The surface this nanobody covers on its target, a DUF1801 domain-containing protein from Chitinophagaceae, is a patch of strands and adjoining loops with a helix at one side. Exposed hydrophobic side chains lie there among glutamines, tyrosines and a lysine.

Target sequence: MAKLTQEDLLNIFNELKKIISPYRKGNMHPRIDIQGKYDLWAEKEVEVEGRKMDAVYFCGLIIQSSYVGFYFMPVYARPEMKAELAPELVKCLKGKSCFHMKTADKEMMKHVKDAMKKGYDMYKKMGWY

Starting nanobody: QVQLQESGGGLVQAGGSLRLSCKASGISVRNFNMTWYRQAPGKERELVALILTAGVTGTVDSVKGRFTISRDNVQNTVYLEMNNLKPEDTAVYYCNAEDHPRGLNYWGQGTQVTVSS

Computed backbone of the complex, before any changes:
């Protein structure tokens, strides 16, 4: 298997961005939107675990040396969500909230799309958007 | 000990050029996501340009085509080439080195860029 090139990483990044950028709505806004790095923040004053916060991080993308990091806060905030996600996507999870994405294949992108809907619905229920 | 040292700032007339340097010690810039930020008086610090470990570069729209970020791994230095400078580019420019997976985040002290009309 050939090593991922810069072009491969950009393609994975762009395909992921196509899936997450439609969630830029309501209070959901990027703070960073640049080639190779993108994020979404719920720009609303909320209380999380007793702390007052001006915004809540939702997700992000960053190109790393050998993968695209897909940071997805819902899976950190509610670890039980892992059981609701496709096993193939869960295998990409390193640590608590970062999926190491090494492919933009159609099936994997469907799994990311499903995860995004679930995470957004969770944020909506929590009043974080 | 990790240090990031910015240099190359100064006073320049509008339309002029400057090249900022960020020399690192204690880390190798090739292993970090390197970002230039700037902060004008009374404003929040804003991202200007980045070069990622994979070599991908990006610039914000307001400086696209005028600013170029680059990295010299031998000299362990990151550059910001700034051309066609405008008064609105006046700010303190900061170098940032981040290794997000390891939780490492370092900042320089900044270098002043002043663009006069």
């Amino acid at each position: 298997m050939a090593k991922l090139t810069q072009e491969d990483l950009l393609n994975i990044f762009n395909e992921l961005k196509k899936i997450i950028s439609p969630y830029r709505k309501g209070n959901m806004h990027p703070r960073i939107d640049i080639q190779g790095k993108y994020d979404l923040w719920a720009e609303k004053e909320v209380e999380v675990e007793g702390r007052k916060m001006d915004a809540v991080y939702f997700c992000g993308l960053i190109i790393q040396s050998s993968y695209v990091g897909f940071y997805f806060m819902p899976v950190y905030a509610r670890p039980e969500m892992k059981a609701e996600l496709a096993p193939e996507l869960v295998k990409c999870l390193k640590g608590k909230s970062c999926f190491h994405m090494k492919t933009a294949d159609k099936e994997m992108m469907k799994h990311v799309k499903d995860a995004m809907k679930k995470g957004y619905d969770m944020y909506k229920k929590m009043g974080w958007y | 000990q990790v240090q990031l040292q910015e240099s190359g700032g100064g006073l320049v007339q509008a339309g002029g050029s400057l090249r900022l340097s960020c020399k690192a010690s204690g880390i190798s810039v090739r292993n970090f996501n390197m970002t230039w930020y700037r902060q004008a008086p009374g404003k929040e610090r804003e991202l200007v340009a980045l070069i990622l470990t994979a070599g991908v570069t990006g610039t914000v729209d307001s400086v696209k085509g005028r600013f170029t970020i680059s990295r010299d791994n031998v000299q362990n230095t990151v550059y910001l080439e700034m051309n066609n400078l405008k008064p609105e580019d006046t700010a303190v420019y900061y170098c940032n080195a981040e290794d997000h997976p390891r939780g490492l985040n370092y900042w320089g002290q900044g270098t002043q860029v002043t663009v006069s009309s």

Numbering is sequential along each chain and follows no antibody scheme. All structures and outcomes here are computed, with binding changes reflecting how a model rates each variant's interface rather than any measurement.

At the start, the binder's CDR2 makes most of the contacts. Its L50 rests against target I34 and K37, L52 against target G36 and I63, and V56 among target Q6, L10, Q35 and I63. Binder T53, A54 and T57 hydrogen-bond to target S65, Q6 and Q35, respectively. In CDR3, E98 forms a salt bridge with target K37, and H100 both packs against and hydrogen-bonds to target Y71. Each mutant is made from, and compared with, the best design so far, called the template.

The binder with N33->F is predicted to bind less avidly than the template. This CDR1 asparagine only grazes target I62 and Q64, and with phenylalanine the model finds no reliable pose. A bulky ring that cannot hydrogen-bond may be a poor neighbor for the glutamine.

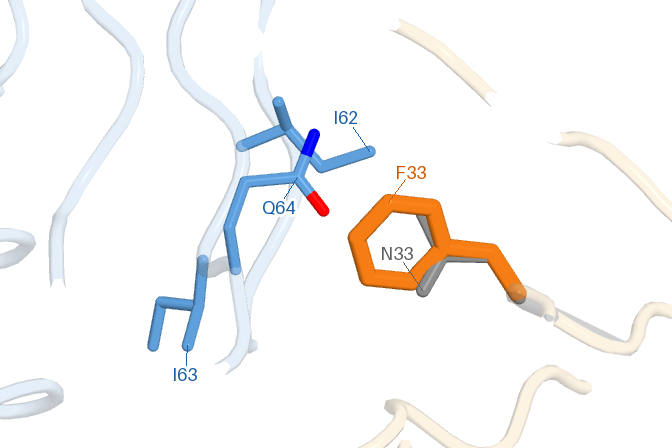
N33->F laid onto the template's pose near target I62, I63 and Q64, with the old side chain gray, the new one orange and target residues blue. Here and below, any dashes link polar atoms that lie close in one sampled model; the description keeps to bonds found in a majority of the models.

If N33->H/T53->V is introduced, the computed verdict is improvement. Histidine, a smaller and more polar ring than phenylalanine, packs against target I62 and Q64 and hydrogen-bonds to Q64. In CDR2, valine gives up threonine's hydrogen bonds to target S65 and merely brushes it. The new CDR1 contacts may outweigh that loss, but the two substitutions cannot be credited separately. Both enter the template.

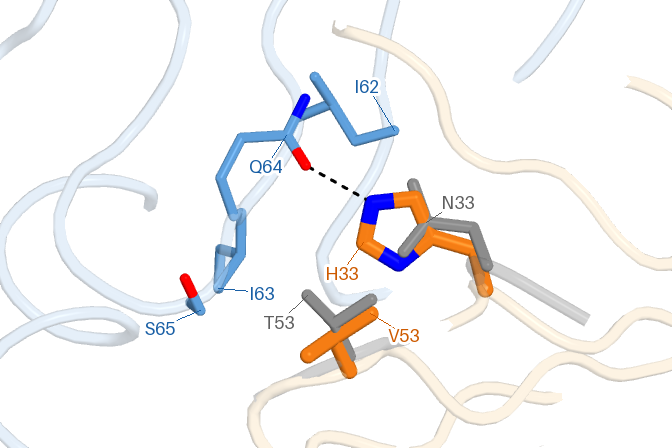
N33->H/T53->V beside target I62, I63, Q64 and S65.

Should the binder carry V56->L, its predicted affinity falls sharply. Valine nestles among target Q6, L10, Q35 and I63, whereas the leucine mutant has no dependable placement. Both are hydrophobic, so shape is the likely problem: leucine reaches farther into a space that valine may already fill.

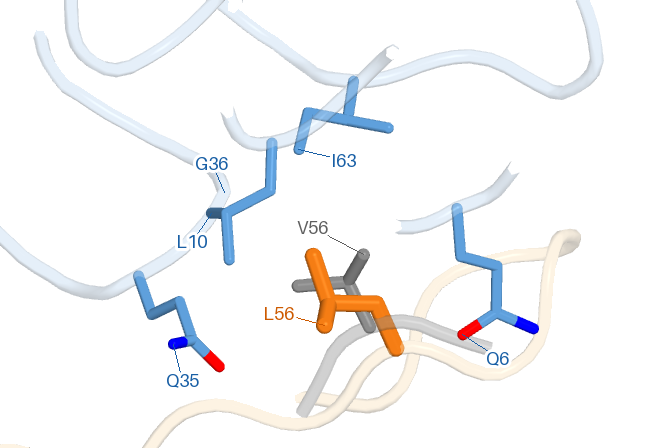
V56->L among target Q6, L10, Q35, G36 and I63.

P101->R has essentially no effect on modelled binding. This CDR3 proline lies against target Q64. Arginine instead skims target Y67, and binder H100 stops packing on target Y71. The contacts do not explain why these losses cost so little, and the template keeps proline.

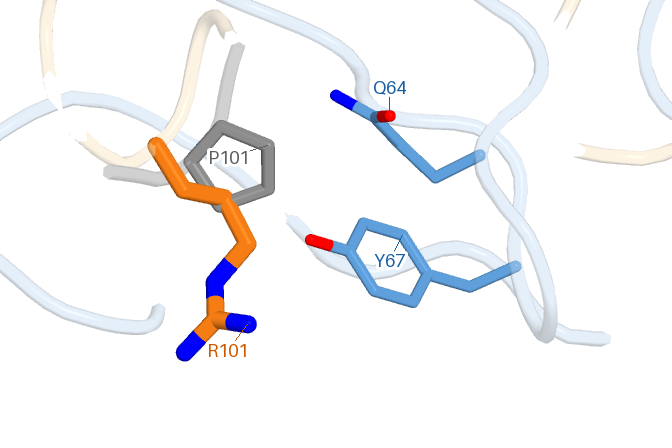
P101->R near target Q64 and Y67.

The binder with T57->I should bind more avidly than the template, by the model's estimate. Both residues hydrogen-bond to target Q35 through their backbone, so the contacts offer no explanation. Isoleucine keeps threonine's branching close to the backbone while dropping its hydroxyl, which may suit this stretch of CDR2. It is carried forward.

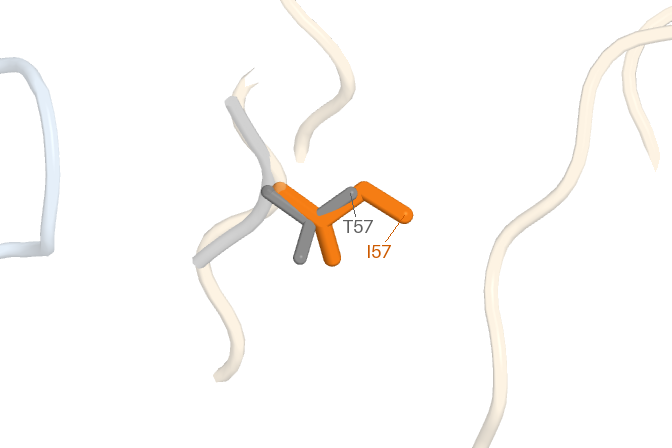
T57->I, with no target residue close enough to be drawn.

With V56->Y, the predicted verdict is severe impairment. Valine's fit between the target's helix and I63 gives way to an uncertain pose. Tyrosine is much larger than leucine, and the two results together suggest a recess with little spare room.

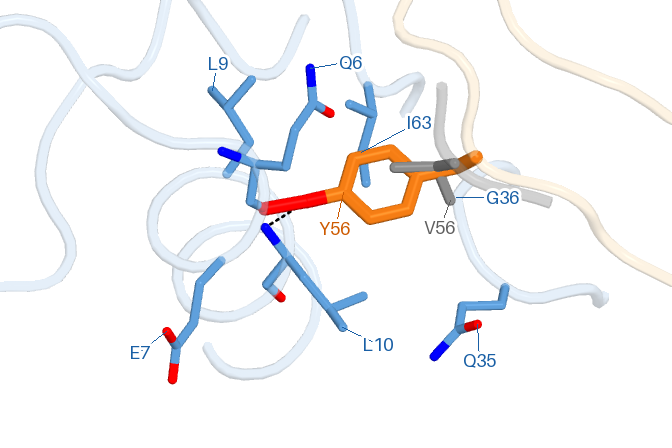
V56->Y amid target Q6, E7, L9, L10, Q35, G36 and I63.

Should the binder carry H33->N/P101->D, its affinity is expected to hold about steady. Asparagine loses histidine's packing on target I62 and Q64 but still hydrogen-bonds to Q64. Aspartate trades proline's contact with Q64 for a hydrogen bond to target Y67, and binder V60 comes to rest on target I34. Gains and losses may cancel, so histidine is not necessarily the only workable choice at position 33. The template is unchanged.

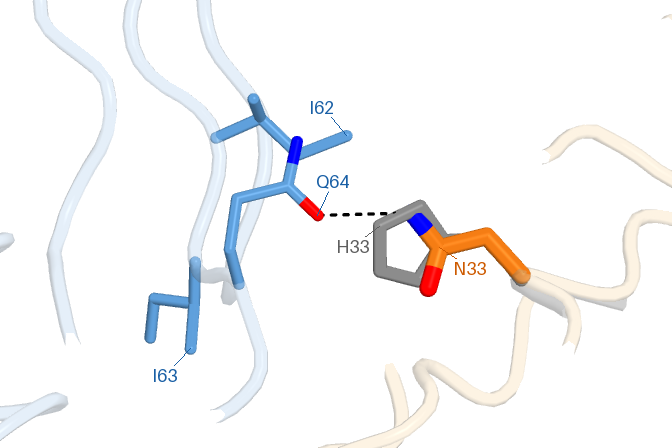
H33->N beside target I62, I63 and Q64.

G58->Q is strongly unfavorable in the prediction. This CDR2 glycine makes only glancing contact with target I34 and Q35, yet glutamine leaves the complex without a trustworthy pose. A light contact need not mean free space: glycine may let the backbone approach closely, or bend in a way other residues resist.

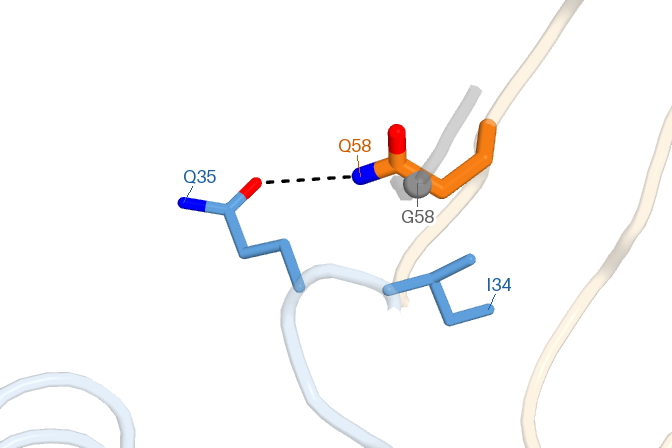
G58->Q next to target I34 and Q35.

The binder with A54->T is expected to bind far less avidly than the template. Alanine hydrogen-bonds to target Q6 through its backbone. Threonine could in principle do the same, but the mutant cannot be placed with confidence, perhaps because its branched side chain crowds the target.

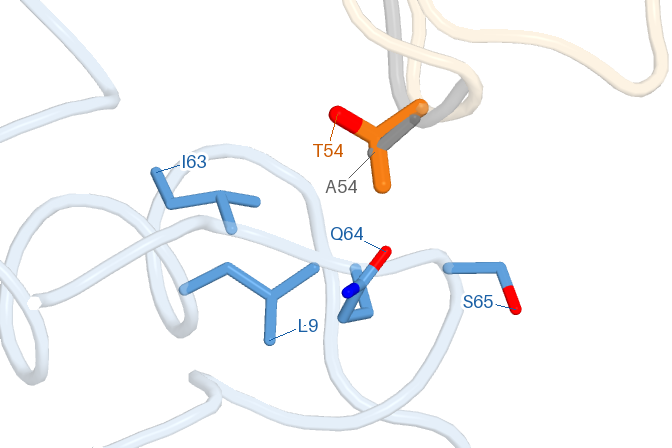
A54->T laid onto the template's pose near target L9, I63, Q64 and S65.

Introducing P101->G brings a computed verdict of heavy impairment. Proline's packing on target Q64 is replaced by no convincing pose. Arginine and aspartate also give up that packing and are tolerated, the latter in a double mutant, so the likelier cause is that glycine leaves CDR3 too flexible or too bare.

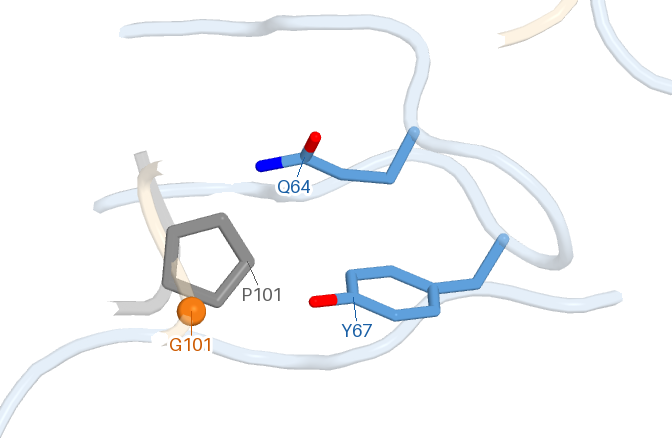
P101->G near target Q64 and Y67.

Should the binder carry L50->R/I57->L, its modelled affinity drops steeply. In the template, L50 lies against target I34 and K37 and the backbone of I57 bonds to target Q35, while the mutant has no settled pose. Arginine would put a positive charge beside the target's lysine, a plausible conflict, though the leucine substitution may share the blame.

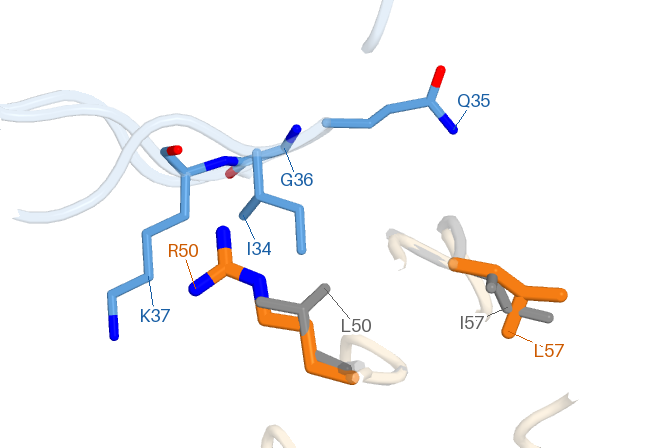
L50->R/I57->L laid onto the template's pose by target I34, Q35, G36 and K37.

I57->W is predicted to be unfavorable. The backbone hydrogen bond to target Q35 survives, and binder L52 even gains packing on target I62, so the contacts do not account for the decline. A moderate-sized hydrophobic side chain seems to serve better here than either threonine or a large ring.

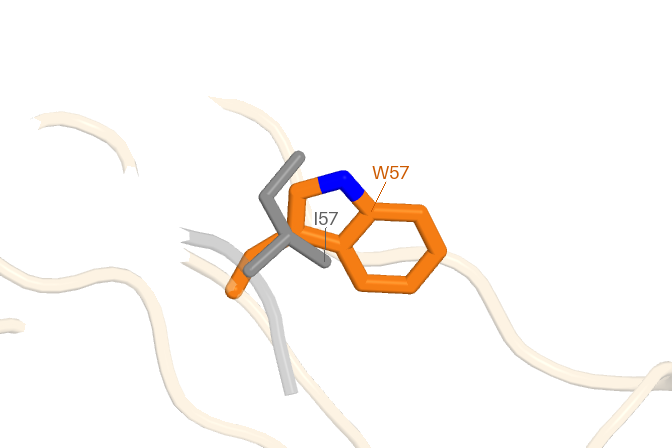
I57->W, with no target residue near enough to be shown.

The binder with D99->K should bind far more avidly than the template, according to the model. This CDR3 aspartate has no lasting contact with the target, whereas lysine hydrogen-bonds to target Q64 through its backbone. Binder L52 now packs on target I62, and binder P101 on target I62 and Y71. Since the lysine forms no salt bridge with the target, the charge reversal probably acts indirectly, letting CDR3 settle more closely onto the surface. This mutant becomes the template.

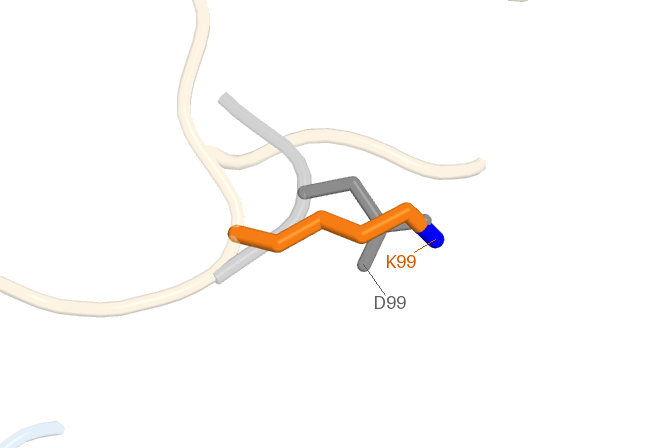
D99->K, with no target residue within drawing range.

If G58->P is introduced, the prediction is severe impairment. Glycine's light touch on target I34 and Q35 again gives way to an unreliable pose. Proline adds bulk and restricts the backbone, so this fits the same need for space or flexibility that glutamine suggests.

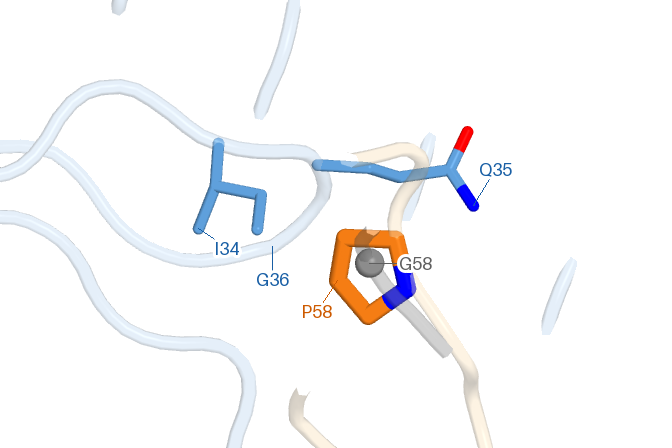
G58->P laid onto the template's pose beside target I34, Q35 and G36.

With I57->T/G58->Q, the binder's expected affinity falls sharply. No credible pose remains to preserve the backbone bond from position 57 to target Q35. Threonine makes that bond in earlier designs, while G58->Q is very damaging by itself, so the glutamine is probably the main cause.

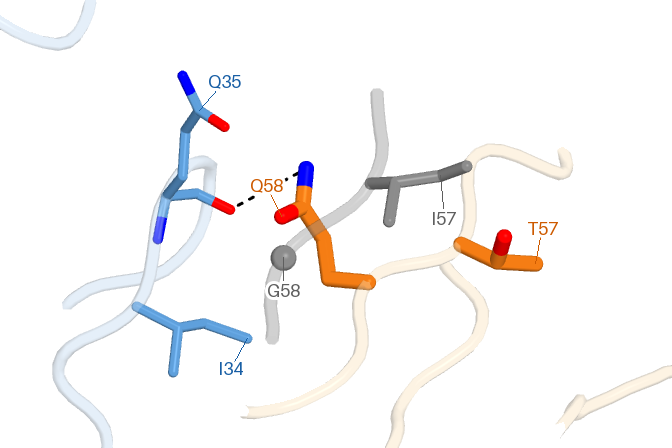
I57->T/G58->Q next to target I34 and Q35.

T59->Y/E98->L is strongly unfavorable for computed binding. Binder T59, in CDR2, only brushes target I34, and binder E98 pairs with target K37. The mutant has no well-defined pose. Leucine cannot balance the lysine's charge, and tyrosine may crowd I34, but neither substitution is tested alone.

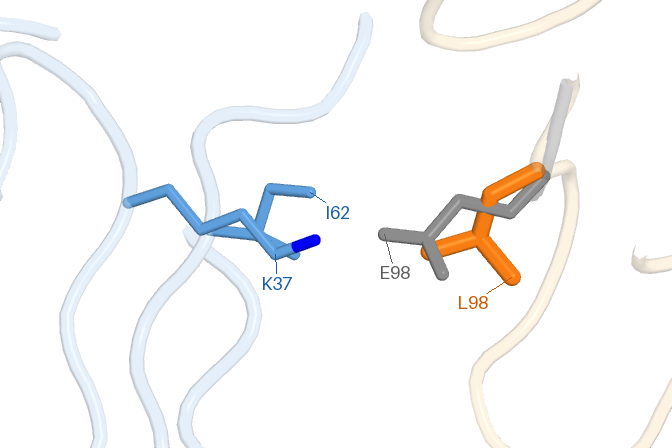
E98->L laid onto the template's pose near target K37 and I62.

The best design overall carries N33->H/T53->V/T57->I/D99->K. It is predicted to bind far better than the starting nanobody, and its interface is modelled with confidence.

Final sequence: QVQLQESGGGLVQAGGSLRLSCKASGISVRNFHMTWYRQAPGKERELVALILVAGVIGTVDSVKGRFTISRDNVQNTVYLEMNNLKPEDTAVYYCNAEKHPRGLNYWGQGTQVTVSS

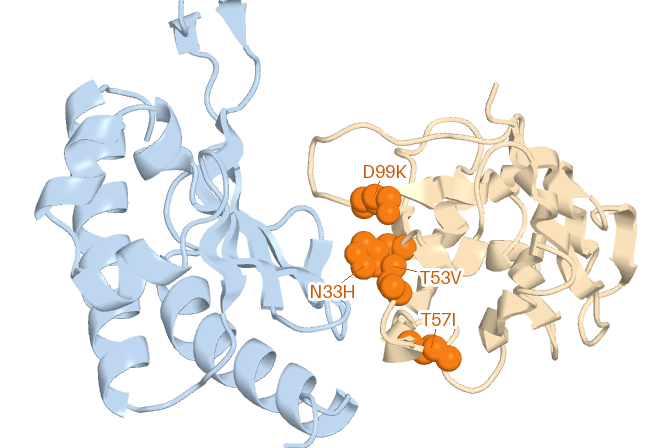
The whole final complex, with the target pale blue, the binder pale orange and the side chains that differ from the start as orange spheres.

For this target, the predictions favor a closely fitted CDR2. That means leucines at binder positions 50 and 52 to cover target I34, K37, G36, I62 and I63, a small alanine at 54, valine at 56 in the recess by target L10, and glycine at 58. Position 57 bonds to target Q35 through its backbone and does best with isoleucine among the residues tried.

Around target Q64, they favor a hydrogen-bonding side chain such as histidine at binder position 33, and lysine over aspartate at 99. The best design also keeps E98 opposite target K37 and H100 and P101 against target Y71, while its framework L47 rests on target I32 and its R102 on target W41 and Y57. The predictions argue against larger side chains at binder positions 54, 56 and 58, phenylalanine at 33, tryptophan at 57 and glycine at 101. More tentatively, since the evidence comes from double mutants, they discourage a positive charge at 50 and loss of the acid at 98.